# Edits to a nanobody modelled against a Colwellia antitoxin-domain protein

The target is an antitoxin Xre/MbcA/ParS-like toxin-binding domain-containing protein from Colwellia.

Target sequence: MNSIIEIERCFTQEELDYLMPLLKKWTRNEPEIIIWFNTYQISACSNQTPCKLCDSGEKEALIQYIKHIEFNGFS

Starting nanobody, numbered sequentially like the target: DVQLQASGGGSVQAGGSLRLSCVASQNISSLDATGWYRQVPGSQRERVALIFFRGPSYAGSVEGRFTISRDNAKNSIYLQMNNLKPEDSAVYYCRALGGGSYWGQGTQVTVSS

The predicted pose of the binder on its target:
Amino acid sequence: MNSIIEIERCFTQEELDYLMPLLKKWTRNEPEIIIWFNTYQISACSNQTPCKLCDSGEKEALIQYIKHIEFNGFS
Amino acid sequence: DVQLQASGGGSVQAGGSLRLSCVASQNISSLDATGWYRQVPGSQRERVALIFFRGPSYAGSVEGRFTISRDNAKNSIYLQMNNLKPEDSAVYYCRALGGGSYWGQGTQVTVSS
């Protein structure tokens, strides 16, 4: 079952247009992004997965984490 | 928390190779991301190579020429740079991201034509 719908529910279209190109550069393809979103425990976010952060209303922390990887902290 | 020690920079002719090394003071196997960034004066640091999740990935300008690797037993990250070009000249920084963001000291790479 494709979990891309969970990612799409988490973010506005504007956020997706910004975040998905970054994630595709780092993970090389969409299936890897889906696996990461559902399984990867982020140490900087108390070992919560991206999916859990979205479900708990903490998506801003997830967005800042993603930006932090690409840039030296922010733009 | 994590101290990073980068080495391996230097001067080389175009077409040459260099290998950068970065040794971490602590275990790197649990880190979210490890990688190499570079900076020329007047610009922001740019991502060169990154081991993220099930990595690796590269900036388009270095793909096919650079290879990042990680040796968890030695707490080390490497960047093999082949077929170097003058535009690869920059200060190179290793980075670790886990509970915080940590940077190594820069190591200069200079490629002359």

All structures and effects on binding described here come from computation, not experiment.

Variant 1. The binder's CDR1 changes from D to N at position 32, where the aspartate hydrogen-bonds to target Y40, S43 and Y65. The calculation disfavors the edit. No reliable pose emerges, perhaps because an amide cannot accept hydrogen bonds as the carboxylate does. The starting sequence remains the working design.

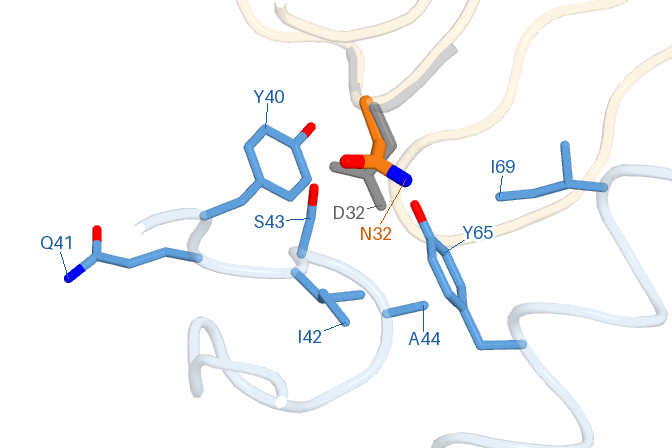
D to N at position 32, overlaid on the earlier pose, with the old side chain gray, the new one orange and target residues, including Y40, S43 and Y65, blue. Dashes in these pictures mark polar contacts in a single prediction; the discussion ignores those that don't recur across predictions.

Variant 2. The edit is L to Y at position 97, a CDR3 site resting against helical target residues Y65, H68 and I69. The predicted effect is neutral. Tyrosine covers the same patch, apparently no better, and is not adopted.

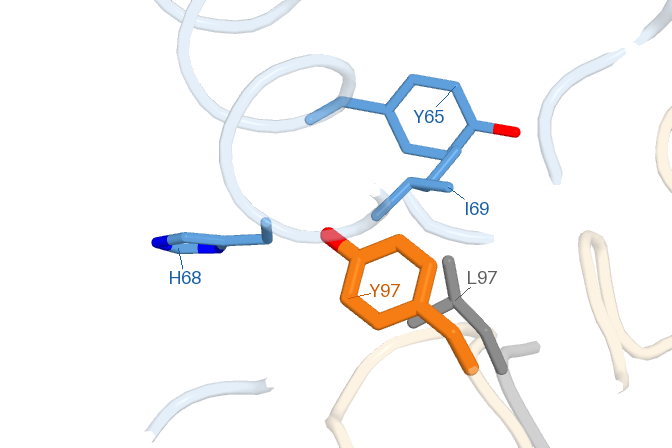
L to Y at position 97, with target Y65, H68 and I69.

Variant 3. In CDR2, S to Y at position 57 replaces a small residue lying against target W26. The modelled interaction gets weaker. The pose becomes uncertain, possibly for lack of room for a ring, and serine stays.

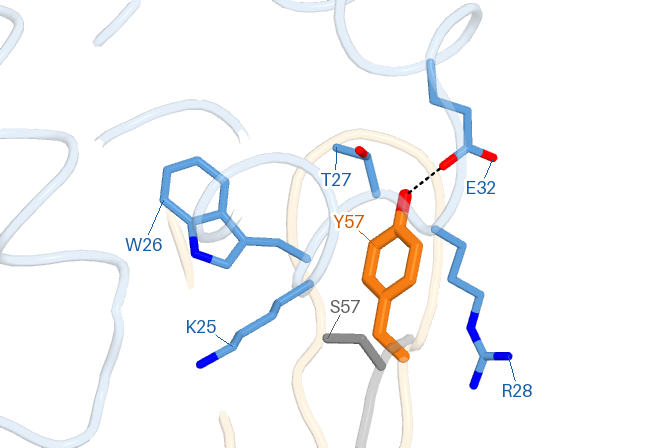
S to Y at position 57, near target K25, W26 and R28.

Variant 4. F to L at position 53 removes a CDR2 ring that contacts target I35, W36 and Y40. The predicted effect is negative, and the edit is dropped. The binder cannot be placed with confidence, suggesting that this partly aromatic surface needs a broad, flat partner.

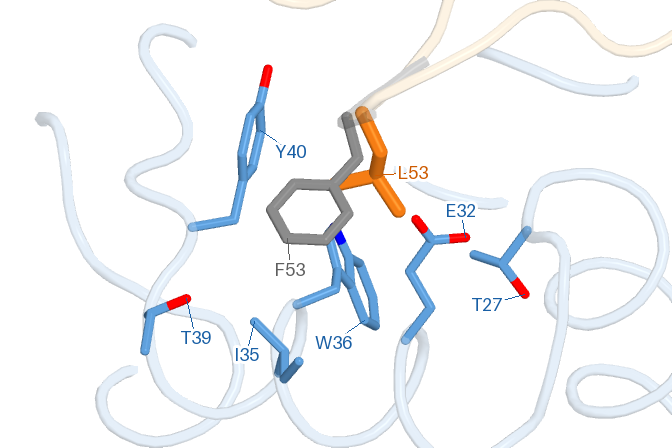
F to L at position 53, with target I35, W36 and Y40.

Variant 5. Two edits come together: L to I at position 31, which grazes target Y40 from CDR1, and F to I at position 53, which meets target I35, W36 and Y40. The pair is disfavored by the calculation and set aside. No dependable pose results; losing the ring may be enough, but the edits cannot be separated.

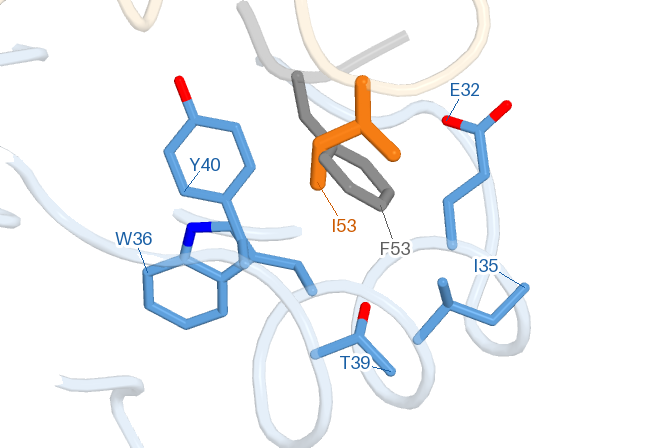
F to I at position 53, with target I35, W36 and Y40.

Variant 6. The CDR3 residue against target H68 changes from S to L at position 101. The modelled interaction is about as strong as before, so serine stays. Leucine keeps the contact, while binder R95 loses its hydrogen bond to the target H68 backbone. Extra hydrophobic bulk seems to offer little here.

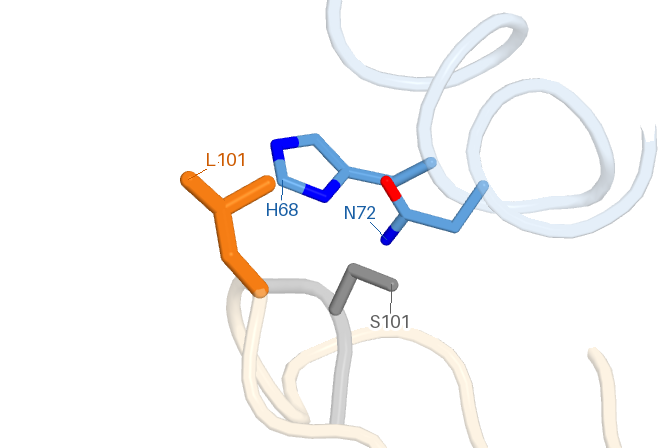
S to L at position 101, with the old binder overlaid on the new pose near target H68 and N72.

Variant 7. G to R at position 98 adds a long, charged side chain where CDR3 skims target loop residues S43 and A44. The calculation shows no clear preference, and glycine is retained. Arginine only brushes target S43, apparently finding no partner, while binder D32 loses some hydrogen bonds and binder E63 its salt bridge to target R28.

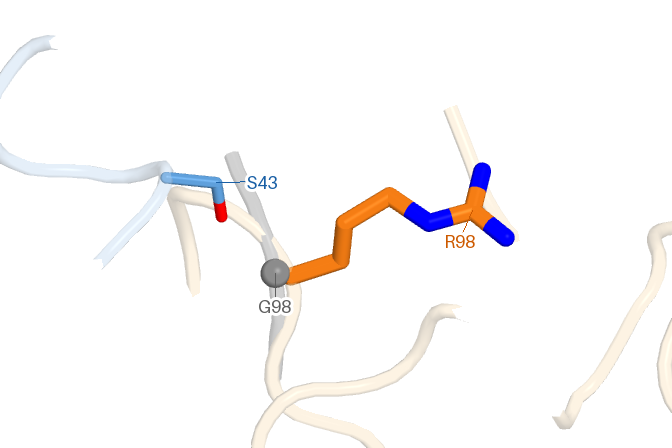
G to R at position 98, beside target S43.

Variant 8. L to Y at position 97, over target Y65, H68 and I69, is combined with S to D at position 101, against target H68. The modelled interaction gets stronger, and both edits enter the working design. Tyrosine keeps leucine's contacts, and aspartate adds a hydrogen bond to target H68. Since tyrosine alone was neutral, that bond is a plausible contributor, although the aspartate is not tested by itself.

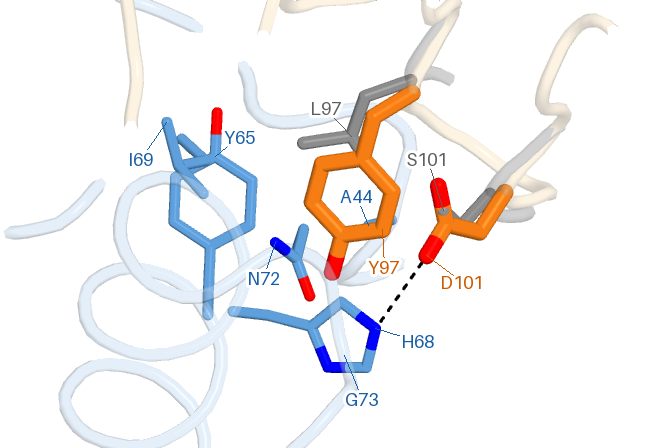
L to Y at position 97 and S to D at position 101, with target Y65, H68, I69 and N72.

Variant 9. The edit is G to A at position 99, where CDR3 lightly touches target S43 and A44. It is favored by the calculation and carried forward. The alanine backbone hydrogen-bonds to target S43, and binder R95 gains a bond to target H68. Binder D32 gives up its bond to target Y65, but settles against target S43 and bonds to the A44 backbone. Alanine may steady the loop in a suitable shape.

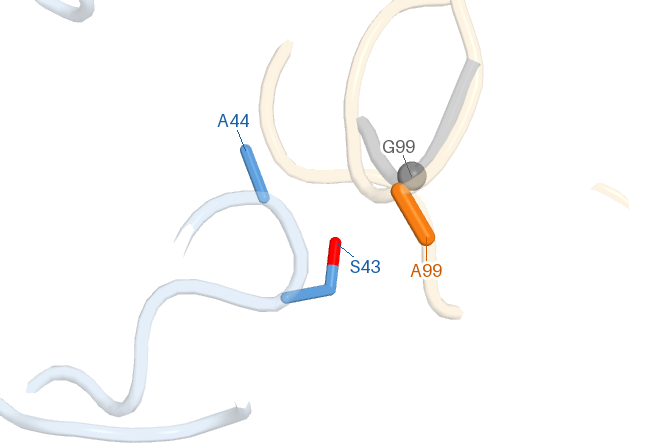
G to A at position 99, with target S43 and A44.

Variant 10. In CDR2, P to A at position 56 replaces a proline that now makes only marginal contact with target R28. The predicted effect is large and positive, and alanine joins the working design. It merely grazes target W26 and R28, so its own contacts do not explain the gain. Elsewhere, the backbones of binder S30 and R45 bond to target S43 and N72, respectively, and binder Y37 trades its bond to the target I69 backbone for packing against N72. Removing proline's constraint may let the binder reseat.

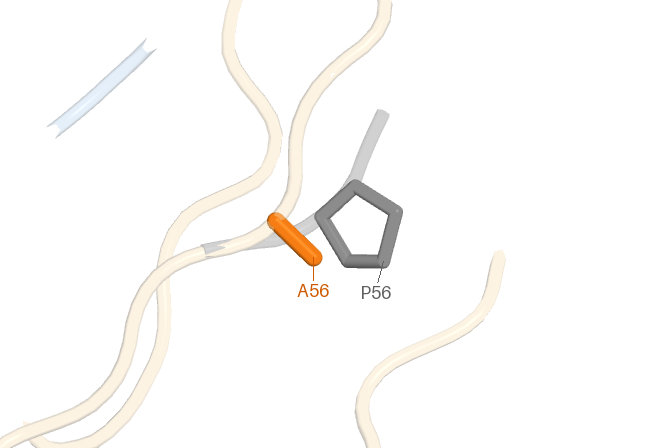
P to A at position 56, with no target residue near enough to be drawn.

Variant 11. F to Y at position 52 adds a hydroxyl to a CDR2 ring nestled among target L23, W26, T27, W36, Y65 and I69. The modelled interaction gets much weaker, so phenylalanine stays. Tyrosine hydrogen-bonds to target W36 and Y65 and reaches Y40, but leaves L23 and T27. The new bonds probably fail to repay the cost of fitting a polar group into this largely hydrophobic pocket.

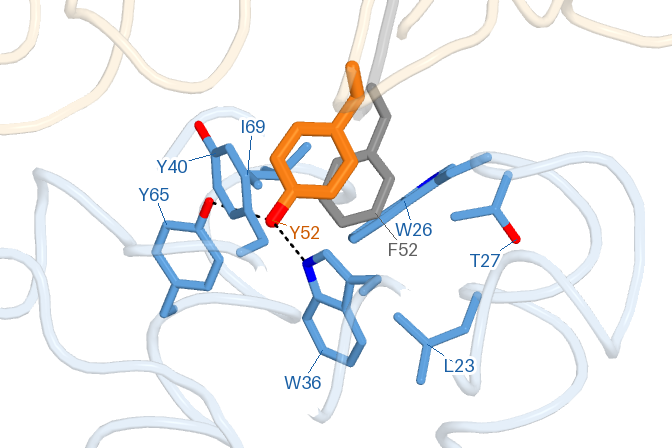
F to Y at position 52, among target L23, W26, T27, W36, Y40, Y65 and I69.

Variant 12. L to G at position 31 removes a CDR1 side chain that scarcely contacts target Y40. The calculation strongly disfavors it, and leucine is kept. The glycine backbone bonds to target Y40, but the pose shifts, and binder S30 and D32 lose bonds to target S43. Leucine may help shape the loop that presents them.

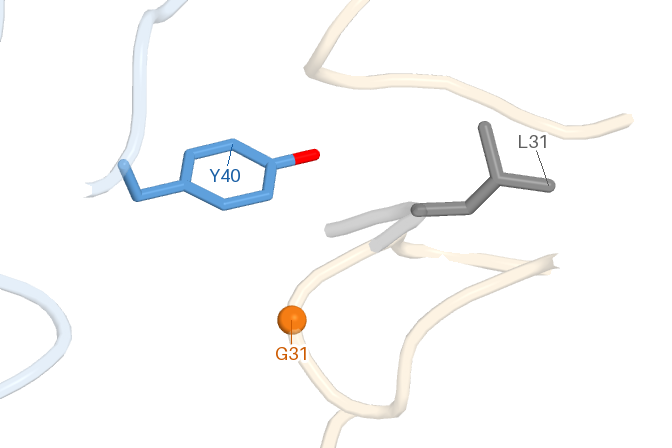
L to G at position 31, with the old binder overlaid on the new pose beside target Y40.

Variant 13. D to N at position 32 is tried in the current working design, where the aspartate bonds to the target Y40 and S43 side chains and the S43 and A44 backbone. The predicted effect is strongly negative, and the edit is discarded. Again no trustworthy pose forms, consistent with a need for the carboxylate.

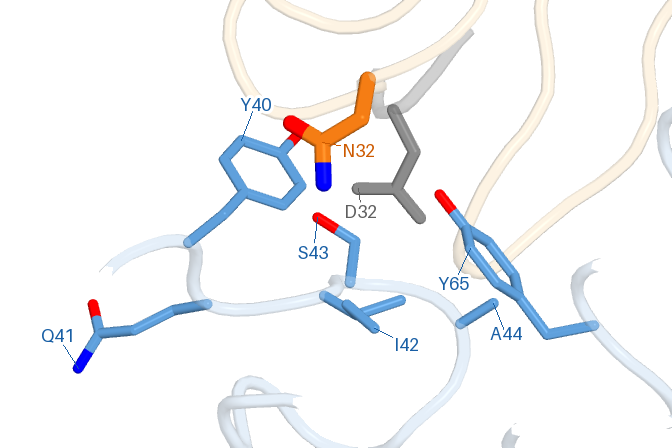
D to N at position 32, overlaid on the earlier pose near target Y40, S43 and A44.

Variant 14. Y to L at position 97 restores the original residue over target Y65, H68 and I69. The modelled interaction hardly changes, and tyrosine remains. Leucine still covers target H68 and I69, though not Y65. As in variant 2, either side chain seems adequate.

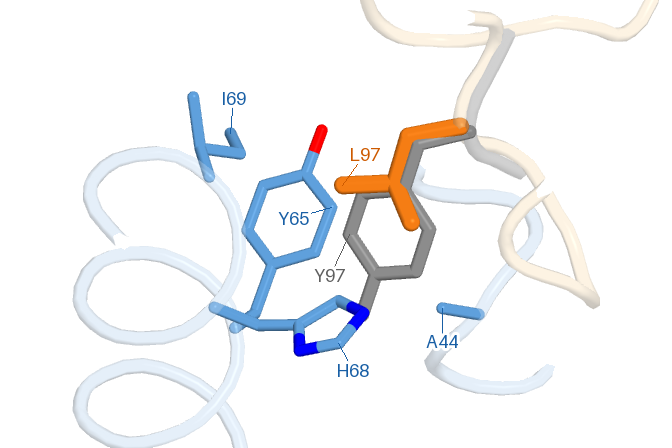
Y to L at position 97, with target Y65, H68 and I69.

Variant 15. F to V at position 52 shrinks the residue in the pocket lined by target L23, W26, T27, W36, Y65 and I69. This edit is heavily disfavored by the calculation and is not kept. Valine reaches only target W26 and I69, and the pose shifts, probably because the pocket is underfilled.

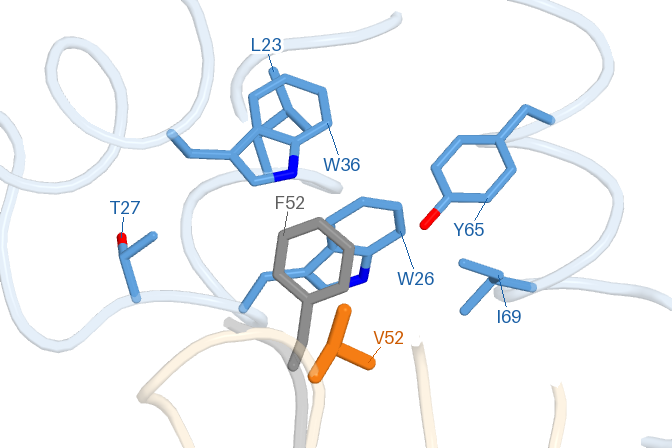
F to V at position 52, among target L23, W26, T27, W36, Y65 and I69.

Variant 16. F to V at position 53 takes the ring away from target I35, W36 and Y40. The modelled interaction gets far weaker, so phenylalanine is retained. As with the other aliphatic replacements, no convincing pose appears, which points to a need for the ring.

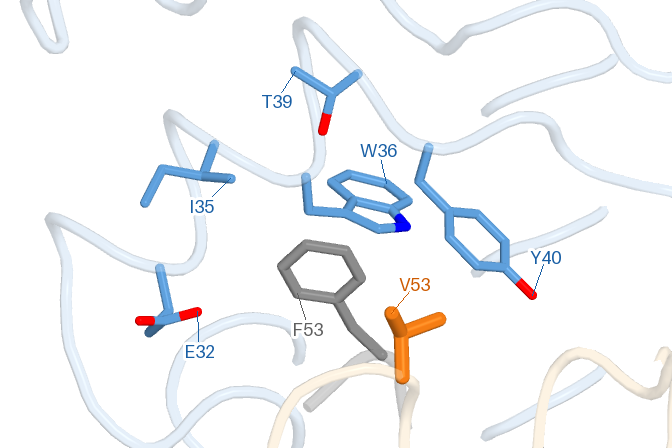
F to V at position 53, with target I35, W36 and Y40.

Variant 17. F to I at position 52 puts a branched side chain into the pocket around target W26, W36 and I69. The predicted effect is large and negative, leaving the working design unchanged. Like valine, isoleucine touches only target W26 and I69, and binder L50 loses contact with both. Hydrophobicity without the ring's reach appears insufficient.

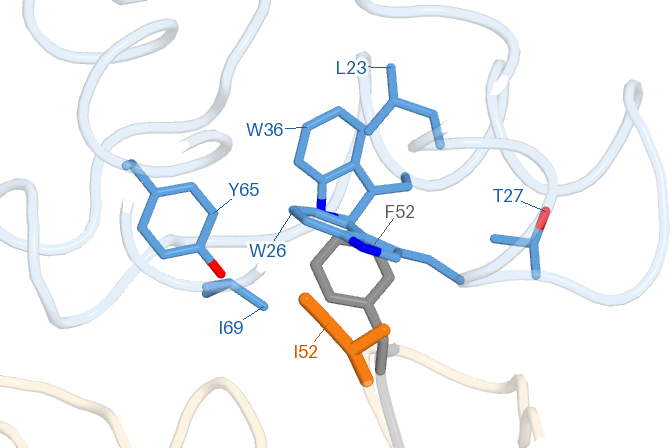
I in place of F at position 52, among target L23, W26, T27, W36, Y65 and I69.

Variant 18. L to Q at position 50 alters a CDR2 residue pressed against target W26 and I69. The calculation disfavors the edit, and leucine stays. Glutamine makes only faint contact with either, presumably because a polar amide suits this nonpolar surface poorly.

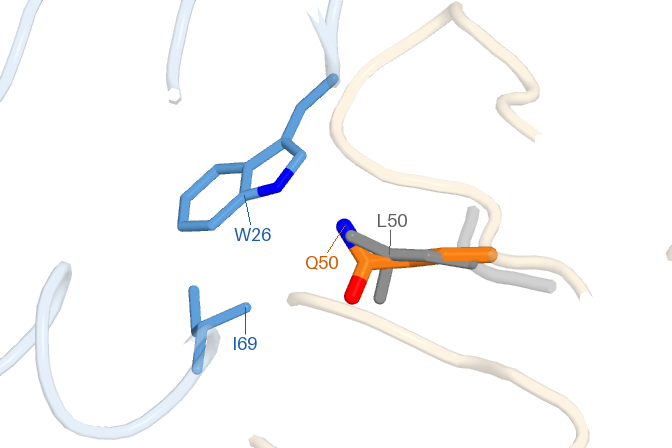
L to Q at position 50, with target W26 and I69.

Variant 19. D to I at position 32 puts a nonpolar side chain where the aspartate bonds to target Y40, S43 and A44. The modelled interaction gets much weaker, and aspartate is kept. No credible pose is found, likely because isoleucine's side chain cannot make those hydrogen bonds.

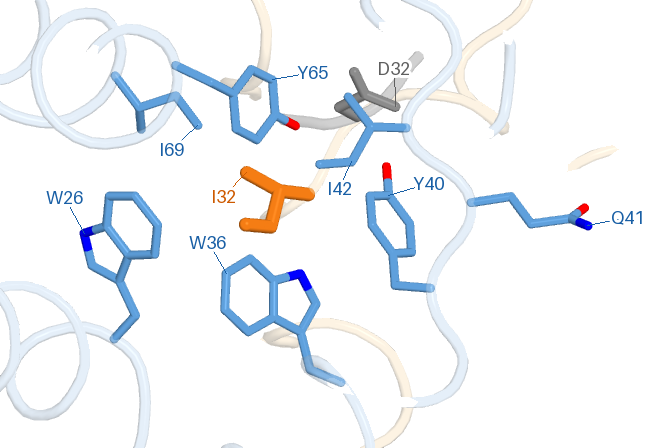
D to I at position 32, near target Y40, I42 and Y65.

The best design overall is variant 10, which carries P to A at position 56, L to Y at position 97, G to A at position 99 and S to D at position 101. Its interface is modelled with confidence, and its predicted interaction is much stronger than that of the starting nanobody.

Final sequence: DVQLQASGGGSVQAGGSLRLSCVASQNISSLDATGWYRQVPGSQRERVALIFFRGASYAGSVEGRFTISRDNAKNSIYLQMNNLKPEDSAVYYCRAYGAGDYWGQGTQVTVSS

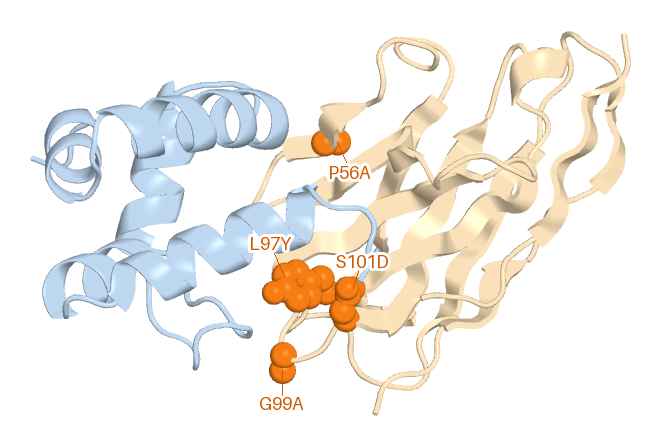
The final complex, with the target pale blue, the binder pale orange and side chains that differ from the start as orange spheres.

The predictions favor a binder that covers the target's hydrophobic helical surface with phenylalanines at positions 52 and 53 and leucine at 50, and anchors the target's Y40 to A44 loop with aspartate at 32. They also favor alanine at binder positions 56 and 99, probably for backbone reasons. Aspartate at 101, facing target H68, is favored together with tyrosine at 97, although leucine serves about as well at 97. Binder R47, R54 and E63 form modelled salt bridges with target E70, E32 and R28, respectively, but their importance is untested. The calculations argue against aliphatic replacements for either phenylalanine, polar groups at binder positions 50 and 52, loss of the carboxylate at 32, glycine at 31 and tyrosine at 57.